Student: The target is a NIPSNAP domain-containing protein from Gammaproteobacteria.

Target sequence: MPEAELGEKYMKKTLAALLILSASAAQAGHLDVISFTLNEKCTLGQYLEVVEDFNEWGSTYGYQTEIAVPSFSDNLETIYWLGRSANAEAFGKAHDAWEAAQTDANSVPARLMQRFGECGGGNDTRRAYRTFP

Starting minibinder: MASLKEVLKAASAGPFGFGYFPQNPEKLEELKAALREDLGVDDEKKLAELVRKLESAPGNVKEALKEVKKAAQ

Co-folded model of the target and the binder:
Amino acid sequence: MPEAELGEKYMKKTLAALLILSASAAQAGHLDVISFTLNEKCTLGQYLEVVEDFNEWGSTYGYQTEIAVPSFSDNLETIYWLGRSANAEAFGKAHDAWEAAQTDANSVPARLMQRFGECGGGNDTRRAYRTFP
Amino acid sequence: MASLKEVLKAASAGPFGFGYFPQNPEKLEELKAALREDLGVDDEKKLAELVRKLESAPGNVKEALKEVKKAAQ
């Protein structure tokens, strides 16, 4: 039907505009930095699969992460989780949603926590920052 | 049975620290078992106190372990 085809075009234009606006809107933010190592039975690739699934969940709460792997460093084994949200309130909402979901073992956060726990060598440090462009 | 250090490492591997222990019965019992075994704590009131301290400690395994050992005296 013509309306379905028109709706798809409008959605594609809206999506592209959102992507452009996001790329051009450098704003103050909140950065959650965790240093850690992987346990010896977990490859980086396996860990990044868990992170990809986490980012799908996190995107609904305004929290997304990327993993920094050292390329020039005095410590080539420590890996960094660089979690970003718009502000401390957004971080807190993601935190609360994650905690609340843990009571249901079948929830996405509970299953992700199990997968994270199988891969983690333990978090060494955690620091939060306010960021400015 | 997993040691207290290994339990804390696994618990701290996620994005939000230790807060899931009280709400996940299986992980809470694993933590309590590790506290009983490694620190000799059998009193349920004391175990609950130690769990609450871990909830307020950020995901730093060395500092969390140090605080829990001190509180278990």

Tutor: All structures and outcomes here come from computation, not from laboratory measurement.

Student: What does A10E+G14Q+P15M+N60D do to the binder?

Tutor: This candidate is a poorer predicted binder, so the start remains the working design. The binder's loop residue P15 originally rests against target F54, W81, W98 and F116, with its backbone hydrogen-bonded to target R126. The candidate has no reliable pose. Larger side chains at 14 and 15 may distort a compact glycine-proline turn, though no replacement is isolated.

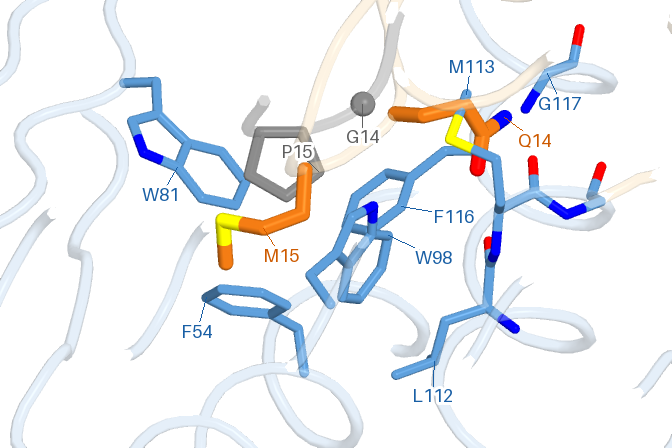
P15M and G14Q overlaid on the earlier pose, with old side chains gray, new ones orange, and target residues, including F54, W81, W98 and F116, blue. Each close-up shows one of several predicted models, with close polar atoms joined by dashes; the discussion ignores those that don't recur across predictions.

Student: How about A13S+E26K?

Tutor: The modelled interface improves, and both replacements stay. In the binder's first helix, A13 lies against target F116, whereas S13 meets target G120 and hydrogen-bonds to the backbone of G122. Binder G14 also gains a backbone hydrogen bond to target N123. A small hydroxyl plausibly suits this glycine-rich loop. Position 26 has no lasting contact either way, but its charge reversal could contribute.

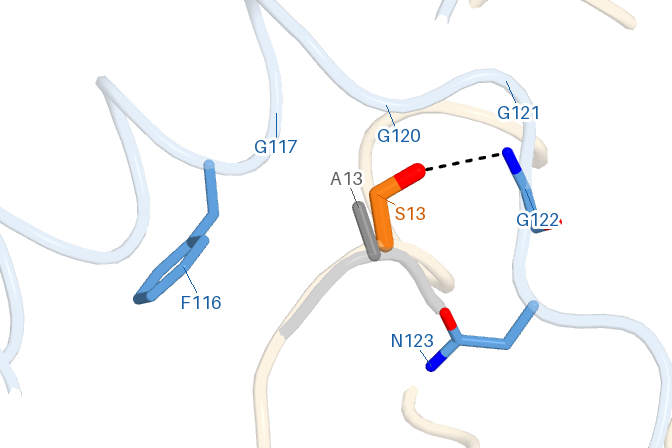
A13S beside target F116, G120, G122 and N123.

Student: What happens with F16Y+N24T?

Tutor: It scores far below the working design and cannot be placed with confidence. Binder F16 sits in a largely aromatic pocket that includes target F54, Y63, F91, H95 and W98, while N24 only grazes the target. Burying tyrosine's hydroxyl there may be costly, although N24T could share the blame.

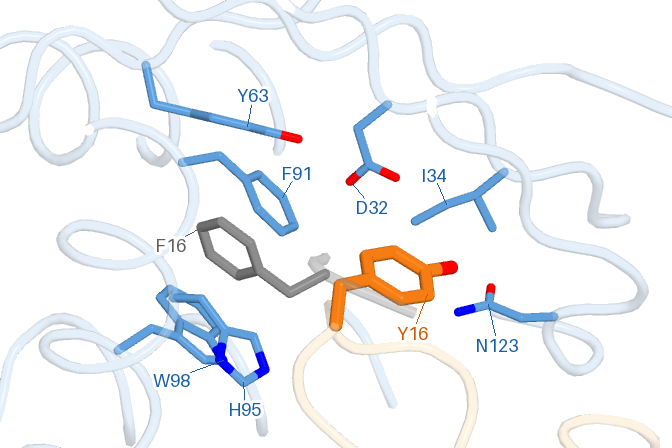
F16Y overlaid on the earlier pose, near target Y63, F91, H95 and W98.

Student: And N60T alone?

Tutor: It scores about level with the working design and is not kept. Binder N60, in a loop, only brushes target N123 and D124. Threonine settles against both and T125, yet the added contact brings no clear benefit.

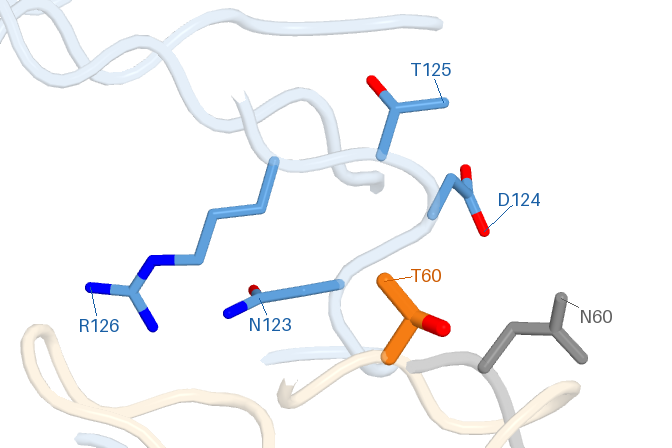
N60T beside target N123, D124 and T125.

Student: What about Q23S+G59D+N60T?

Tutor: This is a better predicted binder and becomes the working design. All three old residues make only glancing contact. Now binder S23 hydrogen-bonds to the backbone of target Q102 and touches A105, binder D59 forms a salt bridge with target R126, and T60 lies along target N123 to T125. Since N60T alone changes little, the gain probably involves the shorter side chain at 23, the new charge pair, or both.

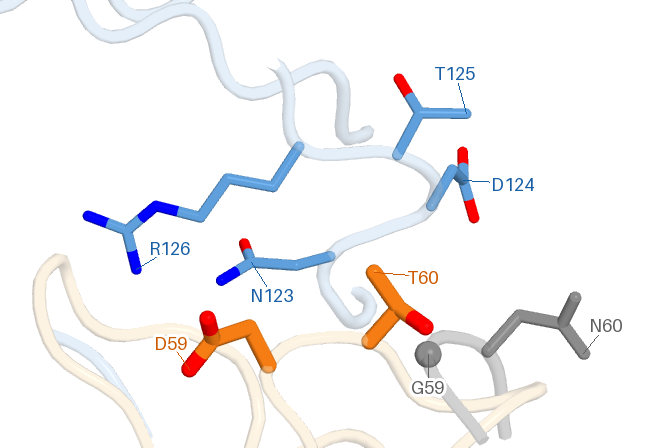
N60T and G59D alongside target N123 to R126.

Student: How does S3T+G19S+Y20V+E55A fare?

Tutor: It scores above the working design, and all four are carried forward. In the binder's second helix, S19 hydrogen-bonds to target H95 and E99, where glycine offered little. Binder Y20 lay against target M113, Q114 and G117; the smaller V20 meets Q102 and M113. These changes may outweigh the hydrogen bonds lost at binder positions 12 to 14. Positions 3 and 55 have no persistent contact.

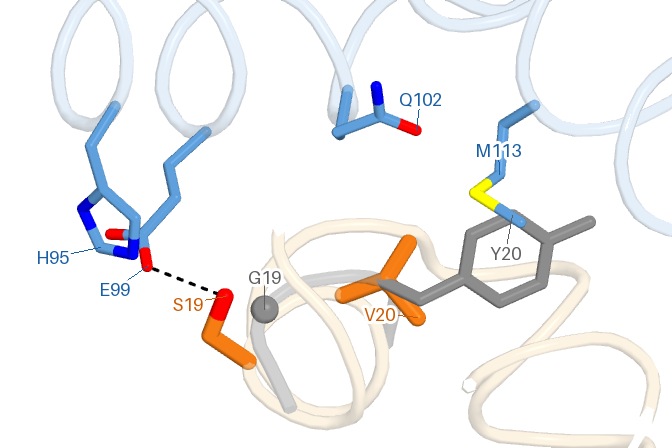
Y20V and G19S near target H95, E99, Q102 and M113, with the old binder overlaid on the new pose.

Student: What does K27L do?

Tutor: The modelled interface improves, so L27 joins the working design. Lysine, in the binder's third helix, only skims target M113 and Q114, while leucine nestles against M113. This replacement stands alone, and its benefit likely comes from matching a nonpolar side chain to methionine.

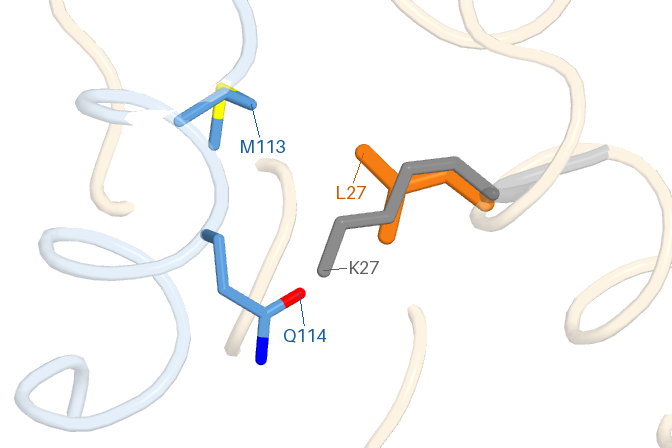
K27L beside target M113 and Q114.

Student: And N24V+V61I?

Tutor: That is a much poorer predicted binder, with no dependable pose, and it is dropped. Binder N24 now hydrogen-bonds to target Q102, which valine's side chain cannot do. Binder V61 bonds to target N123 through its backbone, so any harm from isoleucine would presumably come from its bulk.

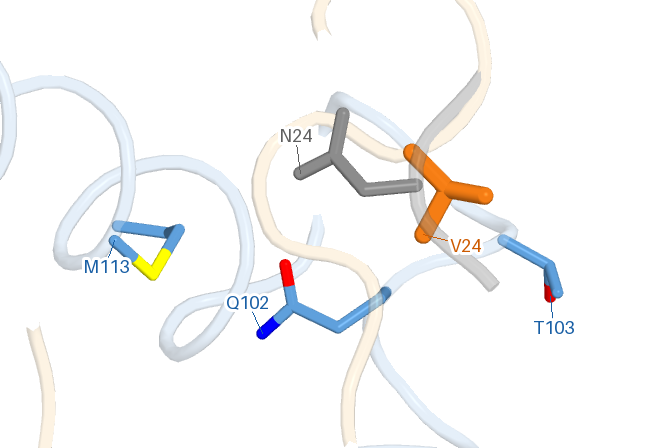
N24V overlaid on the earlier pose, near target Q102, T103 and M113.

Student: What comes of N24L+D59S?

Tutor: The modelled interface deteriorates sharply, leaving no trustworthy pose, and the working design stands. Binder N24 again loses the amide that suits target Q102. By now binder D59 holds target N123 through a backbone hydrogen bond, with no steady salt bridge. Position 24 is a reasonable suspect, but is not isolated.

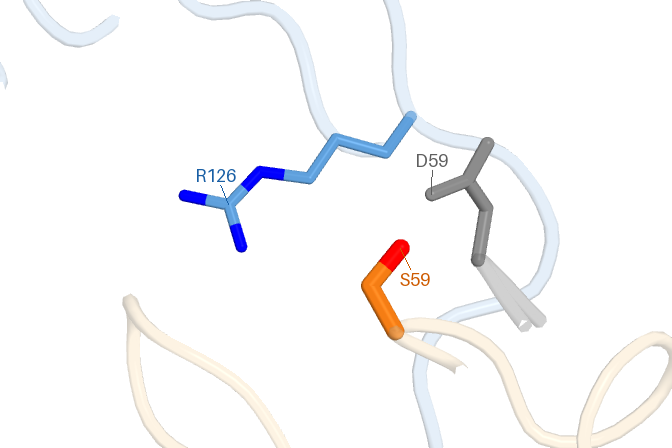
D59S near target R126.

Student: How about S12D+P15I+F16L+V61I?

Tutor: It scores well below the working design and is discarded. Binder S12 and V61 both contact target N123, while P15 and F16 fill the aromatic pocket. Branched side chains may fit there less well than rings, but the candidate's placement is too uncertain to tell.

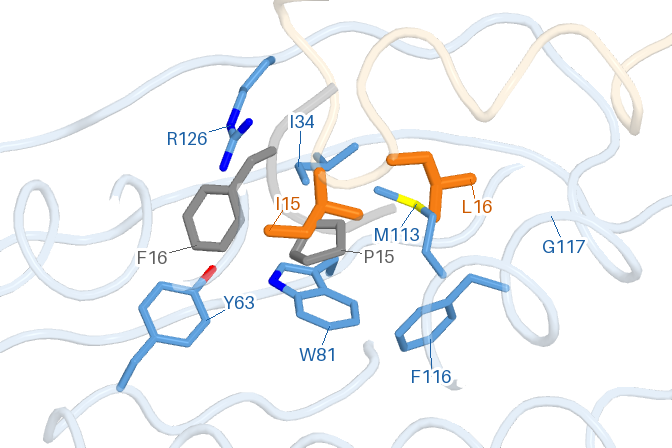
P15I and F16L with target I34, Y63, W81 and F116.

Student: What about A11K+P25E?

Tutor: This is a far poorer predicted binder, and neither replacement stays. Binder A11 hardly reaches target M113, and P25 only grazes target Q102 and T103. No convincing pose emerges, and those faint contacts do not explain the loss.

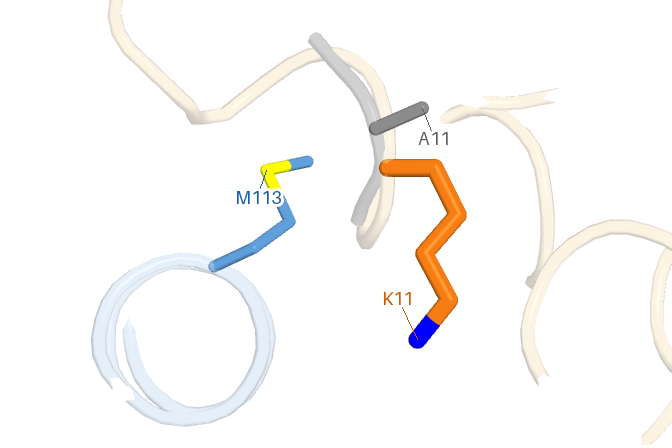
A11K near target M113.

Student: And S23Q+T60K?

Tutor: The modelled interface deteriorates greatly, so the binder keeps S23 and T60. S23 touches target E99 and Q102 and shares a backbone hydrogen bond with T103; glutamine retains only E99. Lysine at 60 loses threonine's contact with target T125. Short side chains seem to fit both sites better, though contacts along the binder's first helix also shift.

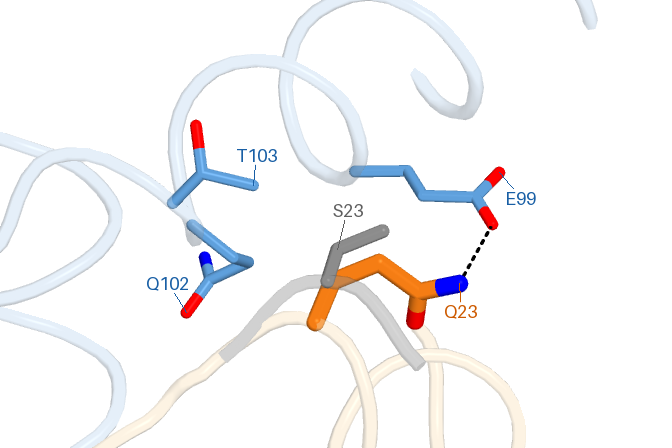
S23Q beside target E99, Q102 and T103.

Student: What happens with D38E+D42T+R52E?

Tutor: It scores far below the working design and is set aside. None of these binder positions steadily touches the target, before or after, so direct contacts offer no explanation. Elsewhere, binder A10, S12 and S13 lose packing against target G117, N123 and F116 while new hydrogen bonds appear, which suggests an indirect shift in seating.

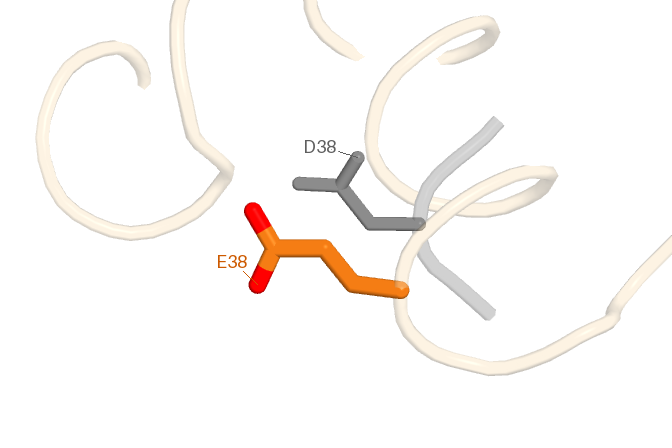
D38E, with no target residue close enough to draw.

Student: How does K9R+F16D fare?

Tutor: It is a much poorer predicted binder, lacks a credible pose and is not kept. Binder K9 lies over target G121 and G122, and F16 against target F91, A94, H95 and W98. Arginine preserves the charge at 9, so the likelier cause is trading a ring for a carboxylate in a largely nonpolar pocket.

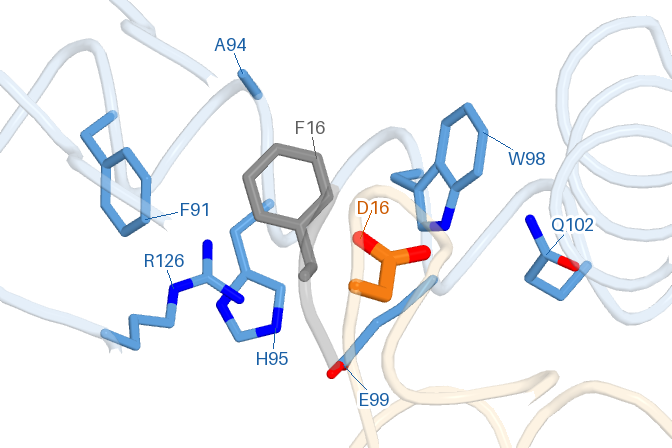
F16D overlaid on the earlier pose, near target F91, A94, H95 and W98.

Student: What about F16I+T60D?

Tutor: The modelled interface deteriorates severely, with no settled pose, and the working design is unchanged. Isoleucine is nonpolar but lacks the flat ring that binder F16 presents to target F91 and W98. Aspartate puts a charge where binder T60 meets target T125. Either could be responsible.

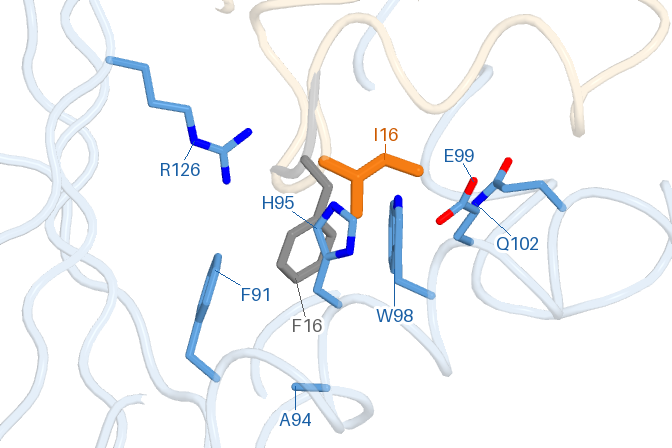
F16I with target F91, A94, H95 and W98.

Student: And A10G+S13A+N24F+L27I?

Tutor: This candidate scores far below the working design, cannot be reliably placed and is rejected. Binder A10 rests on target G117, and glycine may loosen its helix. S13A removes a hydroxyl where the binder now hydrogen-bonds to the backbone of target F116 and G117. N24F removes the partner of target Q102, and L27I reshapes the side chain facing target M113. Their effects cannot be separated.

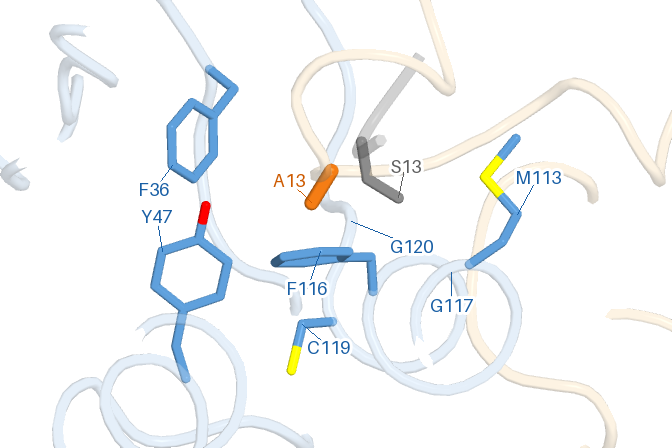
S13A near target F116, G117, C119 and G120.

Student: Which design is best overall?

Tutor: The working design reached with K27L, a far better predicted binder than the start, with a confidently modelled interface. It carries S3T+A13S+G19S+Y20V+Q23S+E26K+K27L+E55A+G59D+N60T.

Final sequence: MATLKEVLKAASSGPFGFSVFPSNPKLLEELKAALREDLGVDDEKKLAELVRKLASAPDTVKEALKEVKKAAQ

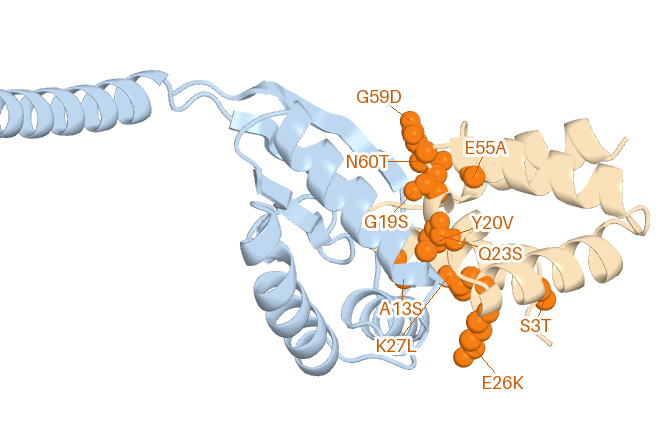
The final complex, with the target pale blue, the binder pale orange, and side chains that differ from the start as orange spheres.

Student: So what does this target want from a binder?

Tutor: The predictions favor a loop with P15 and F16 in the pocket lined by target F54, W81, F91, W98 and F116. Beside it, they favor nonpolar V20 and L27 against target M113, with leucine the only gain shown in isolation.

Around that core, they favor small polar binder residues: S13 for the target's backbone, S19 for its H95 and E99, S23 and N24 for its Q102 region, and T60 for its T125. Backbone hydrogen bonds from binder D59 and V61 hold target N123.

They disfavor candidates that replace P15 or F16, give up N24, or put long side chains at 23 and 60, though all that evidence comes from combined replacements. Even positions away from the target deserve care, since changing them can also spoil the modelled interface.